Scientist: The target is a DsrH/TusB family sulfur relay protein from Kangiella, possibly a single domain of it: MKTLYILNNPQLFNQCSSAMNEEDALLLIENAVLLSDQLEPRPNYFVLEEDLIARGLNNNLEWQTKNYEGFVQLTLDCDKSVSWL

The starting nanobody, numbered sequentially along its chain, is: QVQLVESGGGLVQAGGSLRLSCAASGYTSGIFQQGWYRQAPGKERELVAGIMIRSGRTYYADSVKGRFTISRDNAKNTVYLQMNSLKPEDTAVYYCAALVNLGGVELYWGQGTQVTVSS

Predicted complex (target, then binder):
Amino acid sequence: MKTLYILNNPQLFNQCSSAMNEEDALLLIENAVLLSDQLEPRPNYFVLEEDLIARGLNNNLEWQTKNYEGFVQLTLDCDKSVSWL
Amino acid sequence: QVQLVESGGGLVQAGGSLRLSCAASGYTSGIFQQGWYRQAPGKERELVAGIMIRSGRTYYADSVKGRFTISRDNAKNTVYLQMNSLKPEDTAVYYCAALVNLGGVELYWGQGTQVTVSS
Repeated sequence: MKTLYILNNPQLFNQCSSAMNEEDALLLIENAVLLSDQLEPRPNYFVLEEDLIARGLNNNLEWQTKNYEGFVQLTLDCDKSVSWL
Repeated sequence: QVQLVESGGGLVQAGGSLRLSCAASGYTSGIFQQGWYRQAPGKERELVAGIMIRSGRTYYADSVKGRFTISRDNAKNTVYLQMNSLKPEDTAVYYCAALVNLGGVELYWGQGTQVTVSS
């Protein structure tokens, strides 16, 4: 079972990541995209492109981004999702 | 829950135009994005056009760029797809879709509306 975790509160990252299994996916949205400048990228970590652009962030640590289609595809690729908001 | 209702499909000659509408009702405050997909017989469902609700950013498949325009009426919670210069290869069932936050994120589909472009 692969779960998509959707995080919008950067202060909840440790709680969210401790709940994840190794095969699960993480998508940062809204203010949580700030973590993409603080934390090392991983193959299962993603950041929403719209929210980077809205905040003027350059993605200097080269996190994998998702746009409209990518967000839909992540949702479809996972068996369920959890909003860690 | 969210309900999506498409309208505006039909039969049109090549080179003609149609305008599709997708009205959203129910719990619409949680919608992140809305868009249009299409599925021709024997083919996979594909994204045609999408709009991100908060930013207004739009997305288009390469095959429809310059011919199709997506727009949204925020007051009516309705998304439109203006389809111009229609080609026989645009023939498909067109589905409205919405990605909605309801504790987890869920993808909702409309019933689909048939668009048929005759040569």

Colleague: All structures and effects on binding here are computed predictions, not measurements.

Scientist: Would F32Y+N101D+G104N hurt the binder's grip on the target?

Colleague: No, the predicted grip improves, and this mutant becomes the template for further swaps. In CDR1, Tyr32 keeps phenylalanine's contacts with target Ile29 and Phe71, adding Ile6 and a hydrogen bond to Ser83. In CDR3, Asp101 bonds to Ser83 as asparagine did. Asn104 lies against target Lys80 and hydrogen-bonds to Ser81, which glycine only grazed. The new polar contacts may outweigh a lost backbone bond from binder Gly103 to target Ser83.

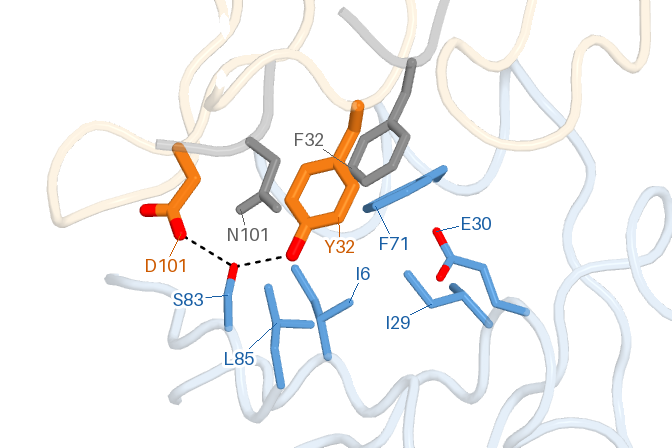
F32Y and N101D near target Ile29, Phe71 and Ser83, with old side chains gray, new ones orange and target residues blue. These views use one predicted model apiece and draw its polar contacts as dashes; the text follows the consensus of the predictions, so the two can differ.

Scientist: True or false: with Y32W+G50Y+L99F, the binder no longer binds as well as the template.

Colleague: True, predicted binding is far weaker, with no reliable placement on the target. Binder Tyr32 and Leu99 both rested on target Phe71, while Gly50 in CDR2 skimmed target Tyr68. All three swaps add bulk, so crowding is plausible.

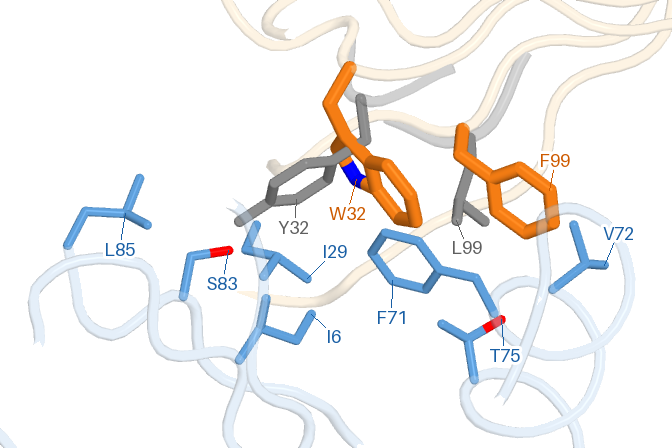
Y32W and L99F overlaid on the template's pose, near target Ile29, Phe71 and Val72.

Scientist: Your verdict on G35Y+R54V: tighter, looser or the same?

Colleague: Much looser in the prediction, and the pose is uncertain. The backbone of binder Gly35 hydrogen-bonded to target Tyr68, where an added ring may not fit. In CDR2, Arg54 formed a salt bridge with target Glu30, which valine cannot do.

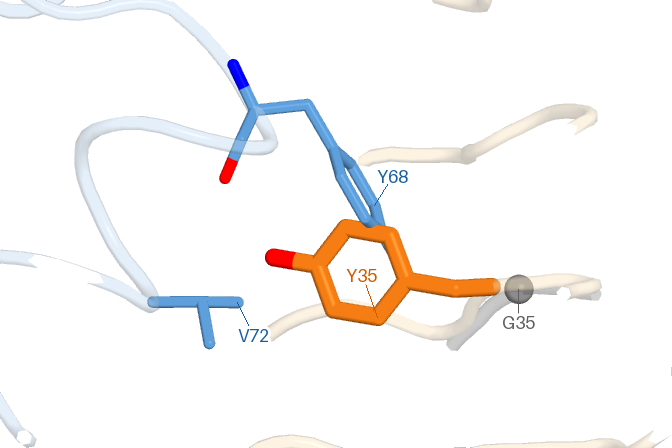
G35Y overlaid on the template's pose, near target Tyr68 and Val72.

Scientist: Would Y59P+L107W weaken binding?

Colleague: Yes, predicted binding falls sharply, leaving no trustworthy pose. Binder Tyr59 lay against target Tyr68, and Leu107 against target Val72. Proline removes the aromatic ring and may distort the binder's backbone, while tryptophan needs more room than leucine. Either could be responsible.

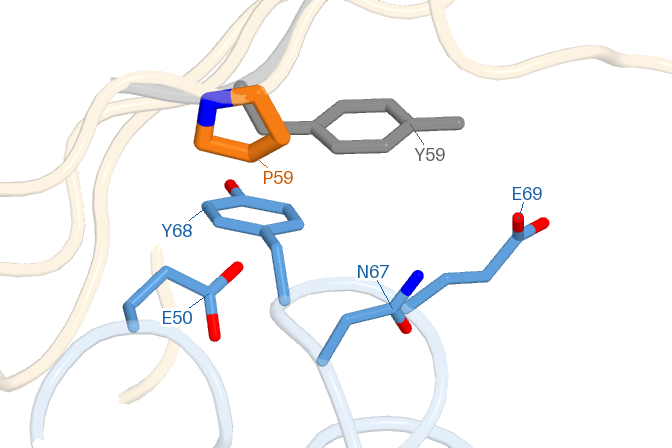
Y59P overlaid on the template's pose, near target Asn67, Tyr68 and Glu69.

Scientist: True or false: G30R+R57L binds less well than the template.

Colleague: False, it is predicted to bind better and becomes the template. Arg30 in CDR1 only brushes target Leu85, where glycine had no stable contact. Leu57 in CDR2 keeps arginine's contact with target Glu50 but gives up Ile53 and Ala54. Nearby, binder Arg54 gains salt bridges to target Glu50 and Asp51, and binder Ser55 bonds to Glu50. A better fit to this acidic patch may explain the gain, although binder Tyr32 loses its Ile6 and Ser83 contacts.

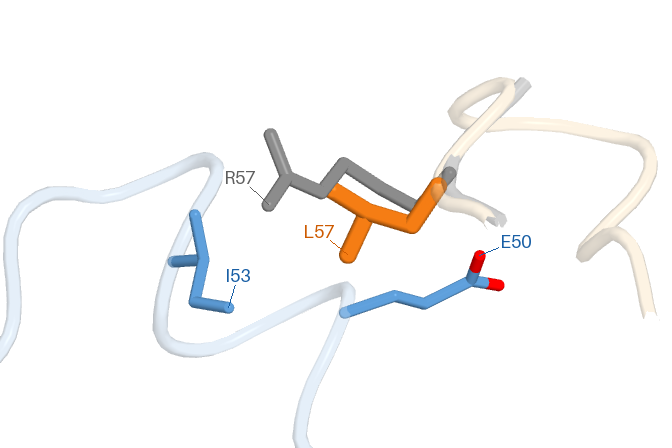
R57L near target Glu50 and Ile53, with the old binder overlaid on the new pose.

Scientist: Is Q34M+A97G tighter, looser or the same?

Colleague: Far looser, as modelled. Binder Met34 keeps glutamine's backbone bond to target Tyr68, and Gly97 loses alanine's faint touch on that residue. The larger change is in CDR2, where Arg54 and Ser55 lose their new bonds to the acidic patch. That may matter, but the local contacts don't explain why it happens.

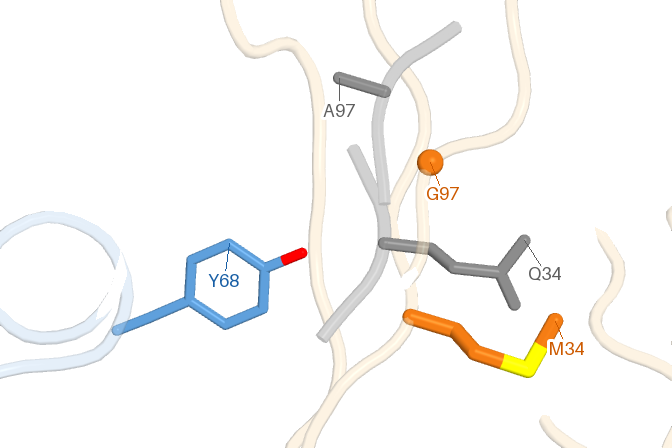
Q34M and A97G near target Tyr68.

Scientist: Would G50A+L57E+N104G cost the binder any grip?

Colleague: Yes, a great deal in the prediction, which finds no convincing pose. Binder Ala50 adds a methyl group near target Tyr68. Glu57 puts a negative charge where leucine touched target Glu50, inviting repulsion. Gly104 removes the side chain that engaged target Lys80 and Ser81.

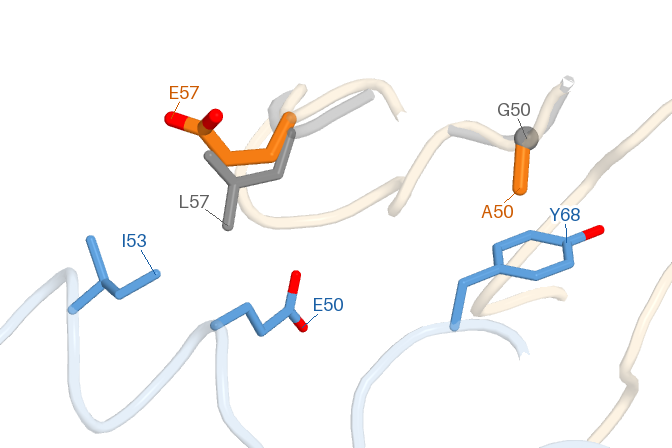
L57E and G50A overlaid on the template's pose, near target Glu50, Ile53 and Tyr68.

Scientist: True or false: Q33R+R54K+Y59Q falls short of the template.

Colleague: True, predicted binding is much weaker and the placement unresolved. Binder Gln33 contacted target Tyr68 and Phe71, and Tyr59 touched target Glu49, Asn67 and Tyr68. Arg54 bridged target Glu30, Glu50 and Asp51. Lysine keeps the charge but lacks arginine's broad hydrogen-bonding head, which may matter, though the other swaps could equally be to blame.

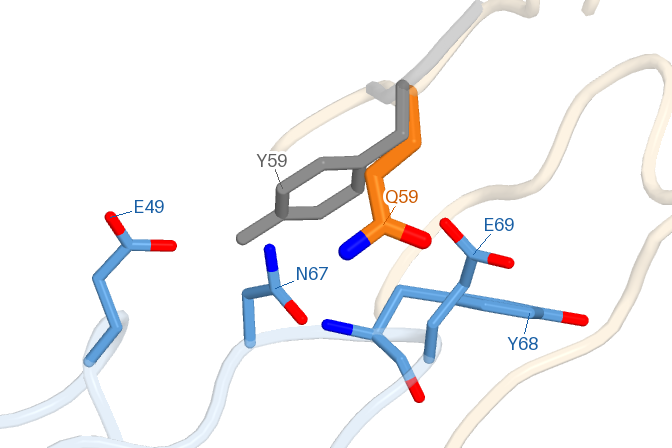
Y59Q overlaid on the template's pose, near target Glu49, Asn67 and Tyr68.

Scientist: What is the verdict on G50L+R54L?

Colleague: Much looser by prediction, with no dependable pose. Leucine at binder position 54 cannot replace arginine's salt bridges to the acidic patch. At binder position 50, it may crowd target Tyr68, as tyrosine and even alanine might have done.

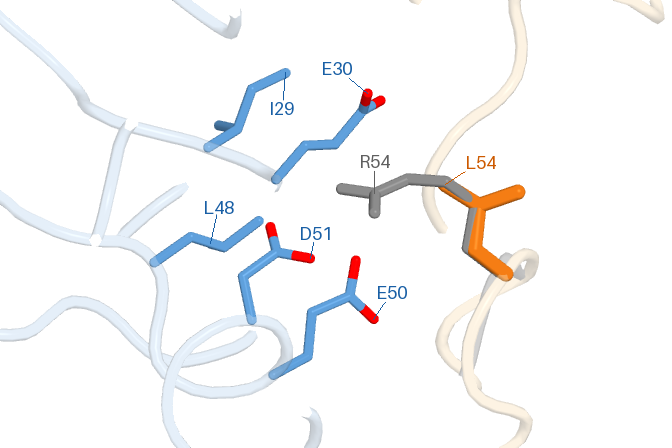
R54L overlaid on the template's pose, near target Glu30, Glu50 and Asp51.

Scientist: Would Q33G+L57S+N104G hurt binding?

Colleague: Yes, it is predicted to weaken greatly. All three side chains shrink. Binder Gly33 loses glutamine's hydrogen bond and packing at target Tyr68 and Phe71, and Ser57 hardly reaches target Glu50. Gly104 gives up asparagine's hold on target Lys80 and Ser81. The bond from binder Gly103 to target Ser83 returns, but apparently does not compensate.

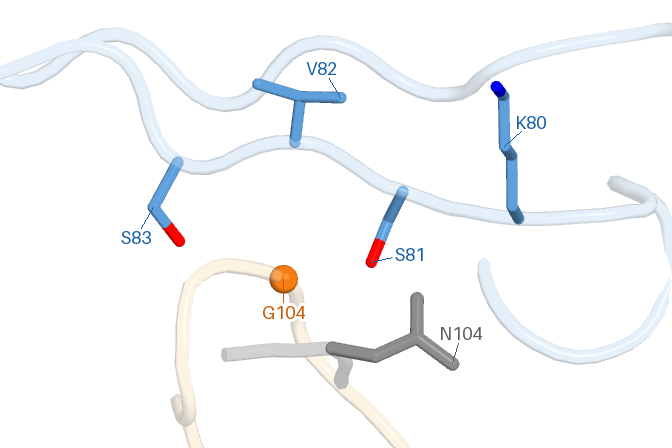
N104G near target Lys80, Ser81, Val82 and Ser83.

Scientist: True or false: with Q33G+Q34M, the binder holds on less well than the template.

Colleague: False, predicted binding improves, making this the new template. Both CDR1 positions give up hydrogen bonds to target Tyr68 and now only graze it. Instead, the binder's framework Tyr37 bonds to Tyr68, and Leu99 regains target Val72. Perhaps the smaller residue at 33 lets Tyr68 settle differently. Each swap appeared earlier in a much poorer mutant, so the accompanying changes matter.

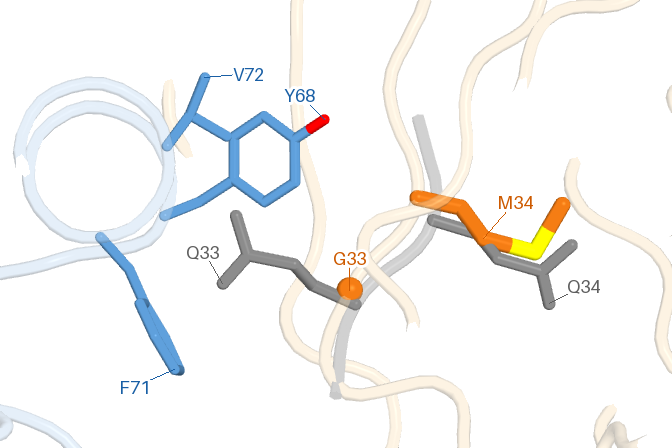
Q33G and Q34M near target Tyr68, Phe71 and Val72.

Scientist: Tighter, looser or the same for I31R+A97G+E106K?

Colleague: Tighter in the prediction, so all three carry forward into the template. Their own contacts hardly change: binder position 31 still has no stable partner, 97 skims target Tyr68, and 106 skims target Thr75. Elsewhere, binder Arg30 gains a salt bridge with target Glu30, while Leu107 loosens from target Val72. Added positive charge may suit this acidic target, but no swap can be credited alone.

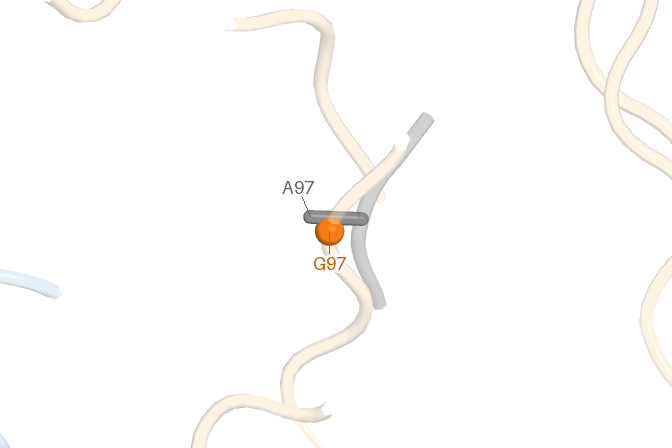
A97G, with no target residue close enough to be drawn.

Scientist: Would Y32R+K106L weaken the grip?

Colleague: Yes, the modelled grip is weaker. Binder Arg32 keeps tyrosine's contact with target Phe71 and forms salt bridges with Glu30 and Glu50, but loses Ile29. Meanwhile, binder Arg30 loses its own bridge to Glu30, so the arginines may compete. Leu106 drops lysine's charge and its faint contact with target Thr75.

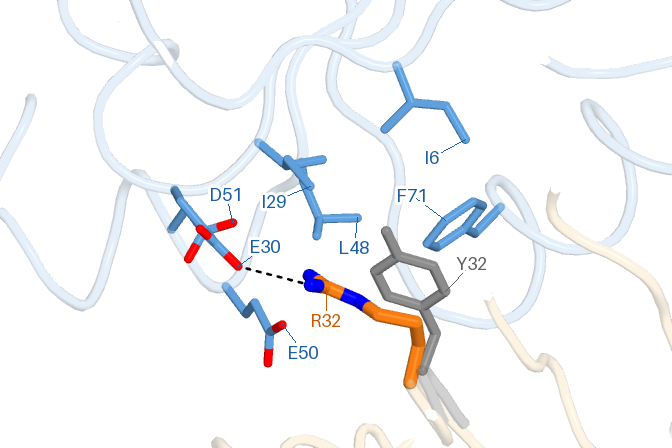
Y32R near target Ile29, Glu30, Glu50 and Phe71.

Scientist: True or false: Y32Q+L107I binds less well than the template.

Colleague: True, according to the prediction. Binder Gln32 touches target Phe71 but not Ile29, suggesting that a ring spans this hydrophobic pair better. Ile107 rests against target Leu76, which leucine only brushed. However, binder Arg30 loses its salt bridge, and Asn104 loses target Lys80 and its bond to the Ser81 backbone.

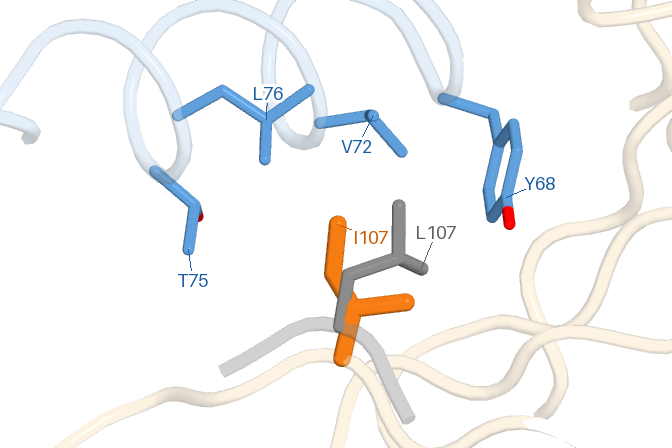
L107I near target Tyr68, Val72, Thr75 and Leu76.

Scientist: And your verdict on Y32V+G35D?

Colleague: Far looser as predicted, without a credible pose. Binder Val32 is probably too short to cover target Ile29 and Phe71 as tyrosine did. Asp35 adds a charged side chain where the glycine backbone bonded to target Tyr68. As with tyrosine there, room may be lacking.

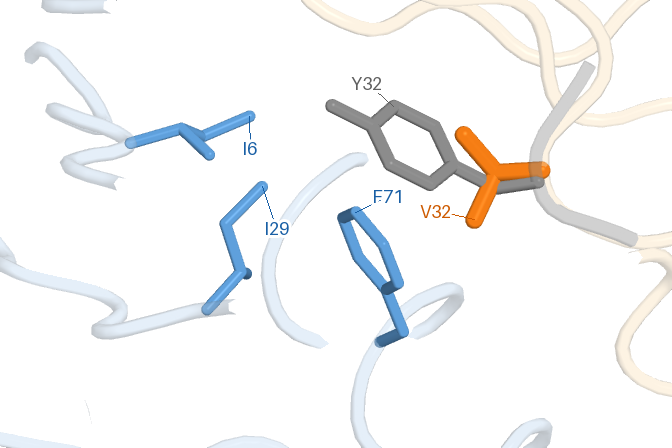
Y32V overlaid on the template's pose, near target Ile6, Ile29 and Phe71.

Scientist: Would R30D+L99M hurt the binder's hold?

Colleague: Yes, predicted binding is weaker. Binder Asp30 has no stable contact, and its charge may repel target Glu30, arginine's former partner. Met99 keeps leucine's contacts with target Phe71 and Val72, trading Thr75 for Tyr68. Binder Tyr32 also slips off target Ile29.

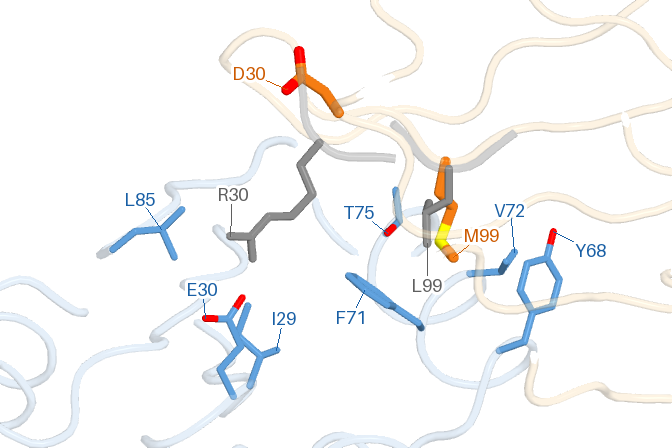
L99M and R30D near target Glu30, Tyr68, Phe71 and Val72.

Scientist: Which design comes out best overall?

Colleague: The template reached with I31R+A97G+E106K, which also carries F32Y+N101D+G104N, G30R+R57L and Q33G+Q34M. It is predicted to bind far better than the start, with a confidently modelled interface.

Its sequence is: QVQLVESGGGLVQAGGSLRLSCAASGYTSRRYGMGWYRQAPGKERELVAGIMIRSGLTYYADSVKGRFTISRDNAKNTVYLQMNSLKPEDTAVYYCGALVDLGNVKLYWGQGTQVTVSS

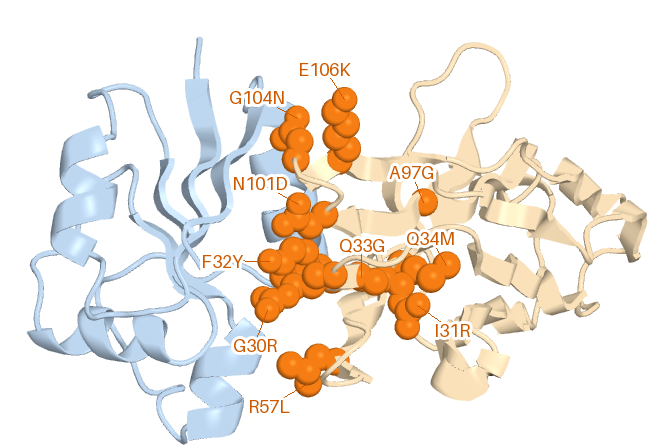
The whole final complex, with the target pale blue, the binder pale orange and side chains that differ from the start as orange spheres.

Scientist: What does this target want from a binder?

Colleague: The predictions favor hydrophobic cover with polar contacts around it, though the swaps come in groups and individual roles remain inferences. Binder Tyr32 spans target Ile29 and Phe71, while Leu99 covers target Phe71, Val72 and Thr75. Target Tyr68 takes hydrogen bonds from binder Tyr37 and the Gly35 backbone, and packs against binder Leu47 and Met52.

The acidic patch suits positive charges and hydrogen-bond donors. Binder Arg30 pairs with target Glu30, Arg54 with Asp51 and Ser55 with Glu50, while binder Leu57 rests on target Glu50 and Ile53. Along the target's strand, short polar side chains are favored: binder Asp101 bonds to Ser83 and Asn104 to Ser81, supported by the backbone of binder Val105.

The predictions argue against adding side chains at binder Gly35 or Gly50, replacing Tyr32, Arg54 or Tyr59, trimming Asn104, or putting acidic residues at binder positions 30 and 57. Positions 33, 34 and 97 are best judged in combination, since the same swaps appear in both better and much poorer mutants.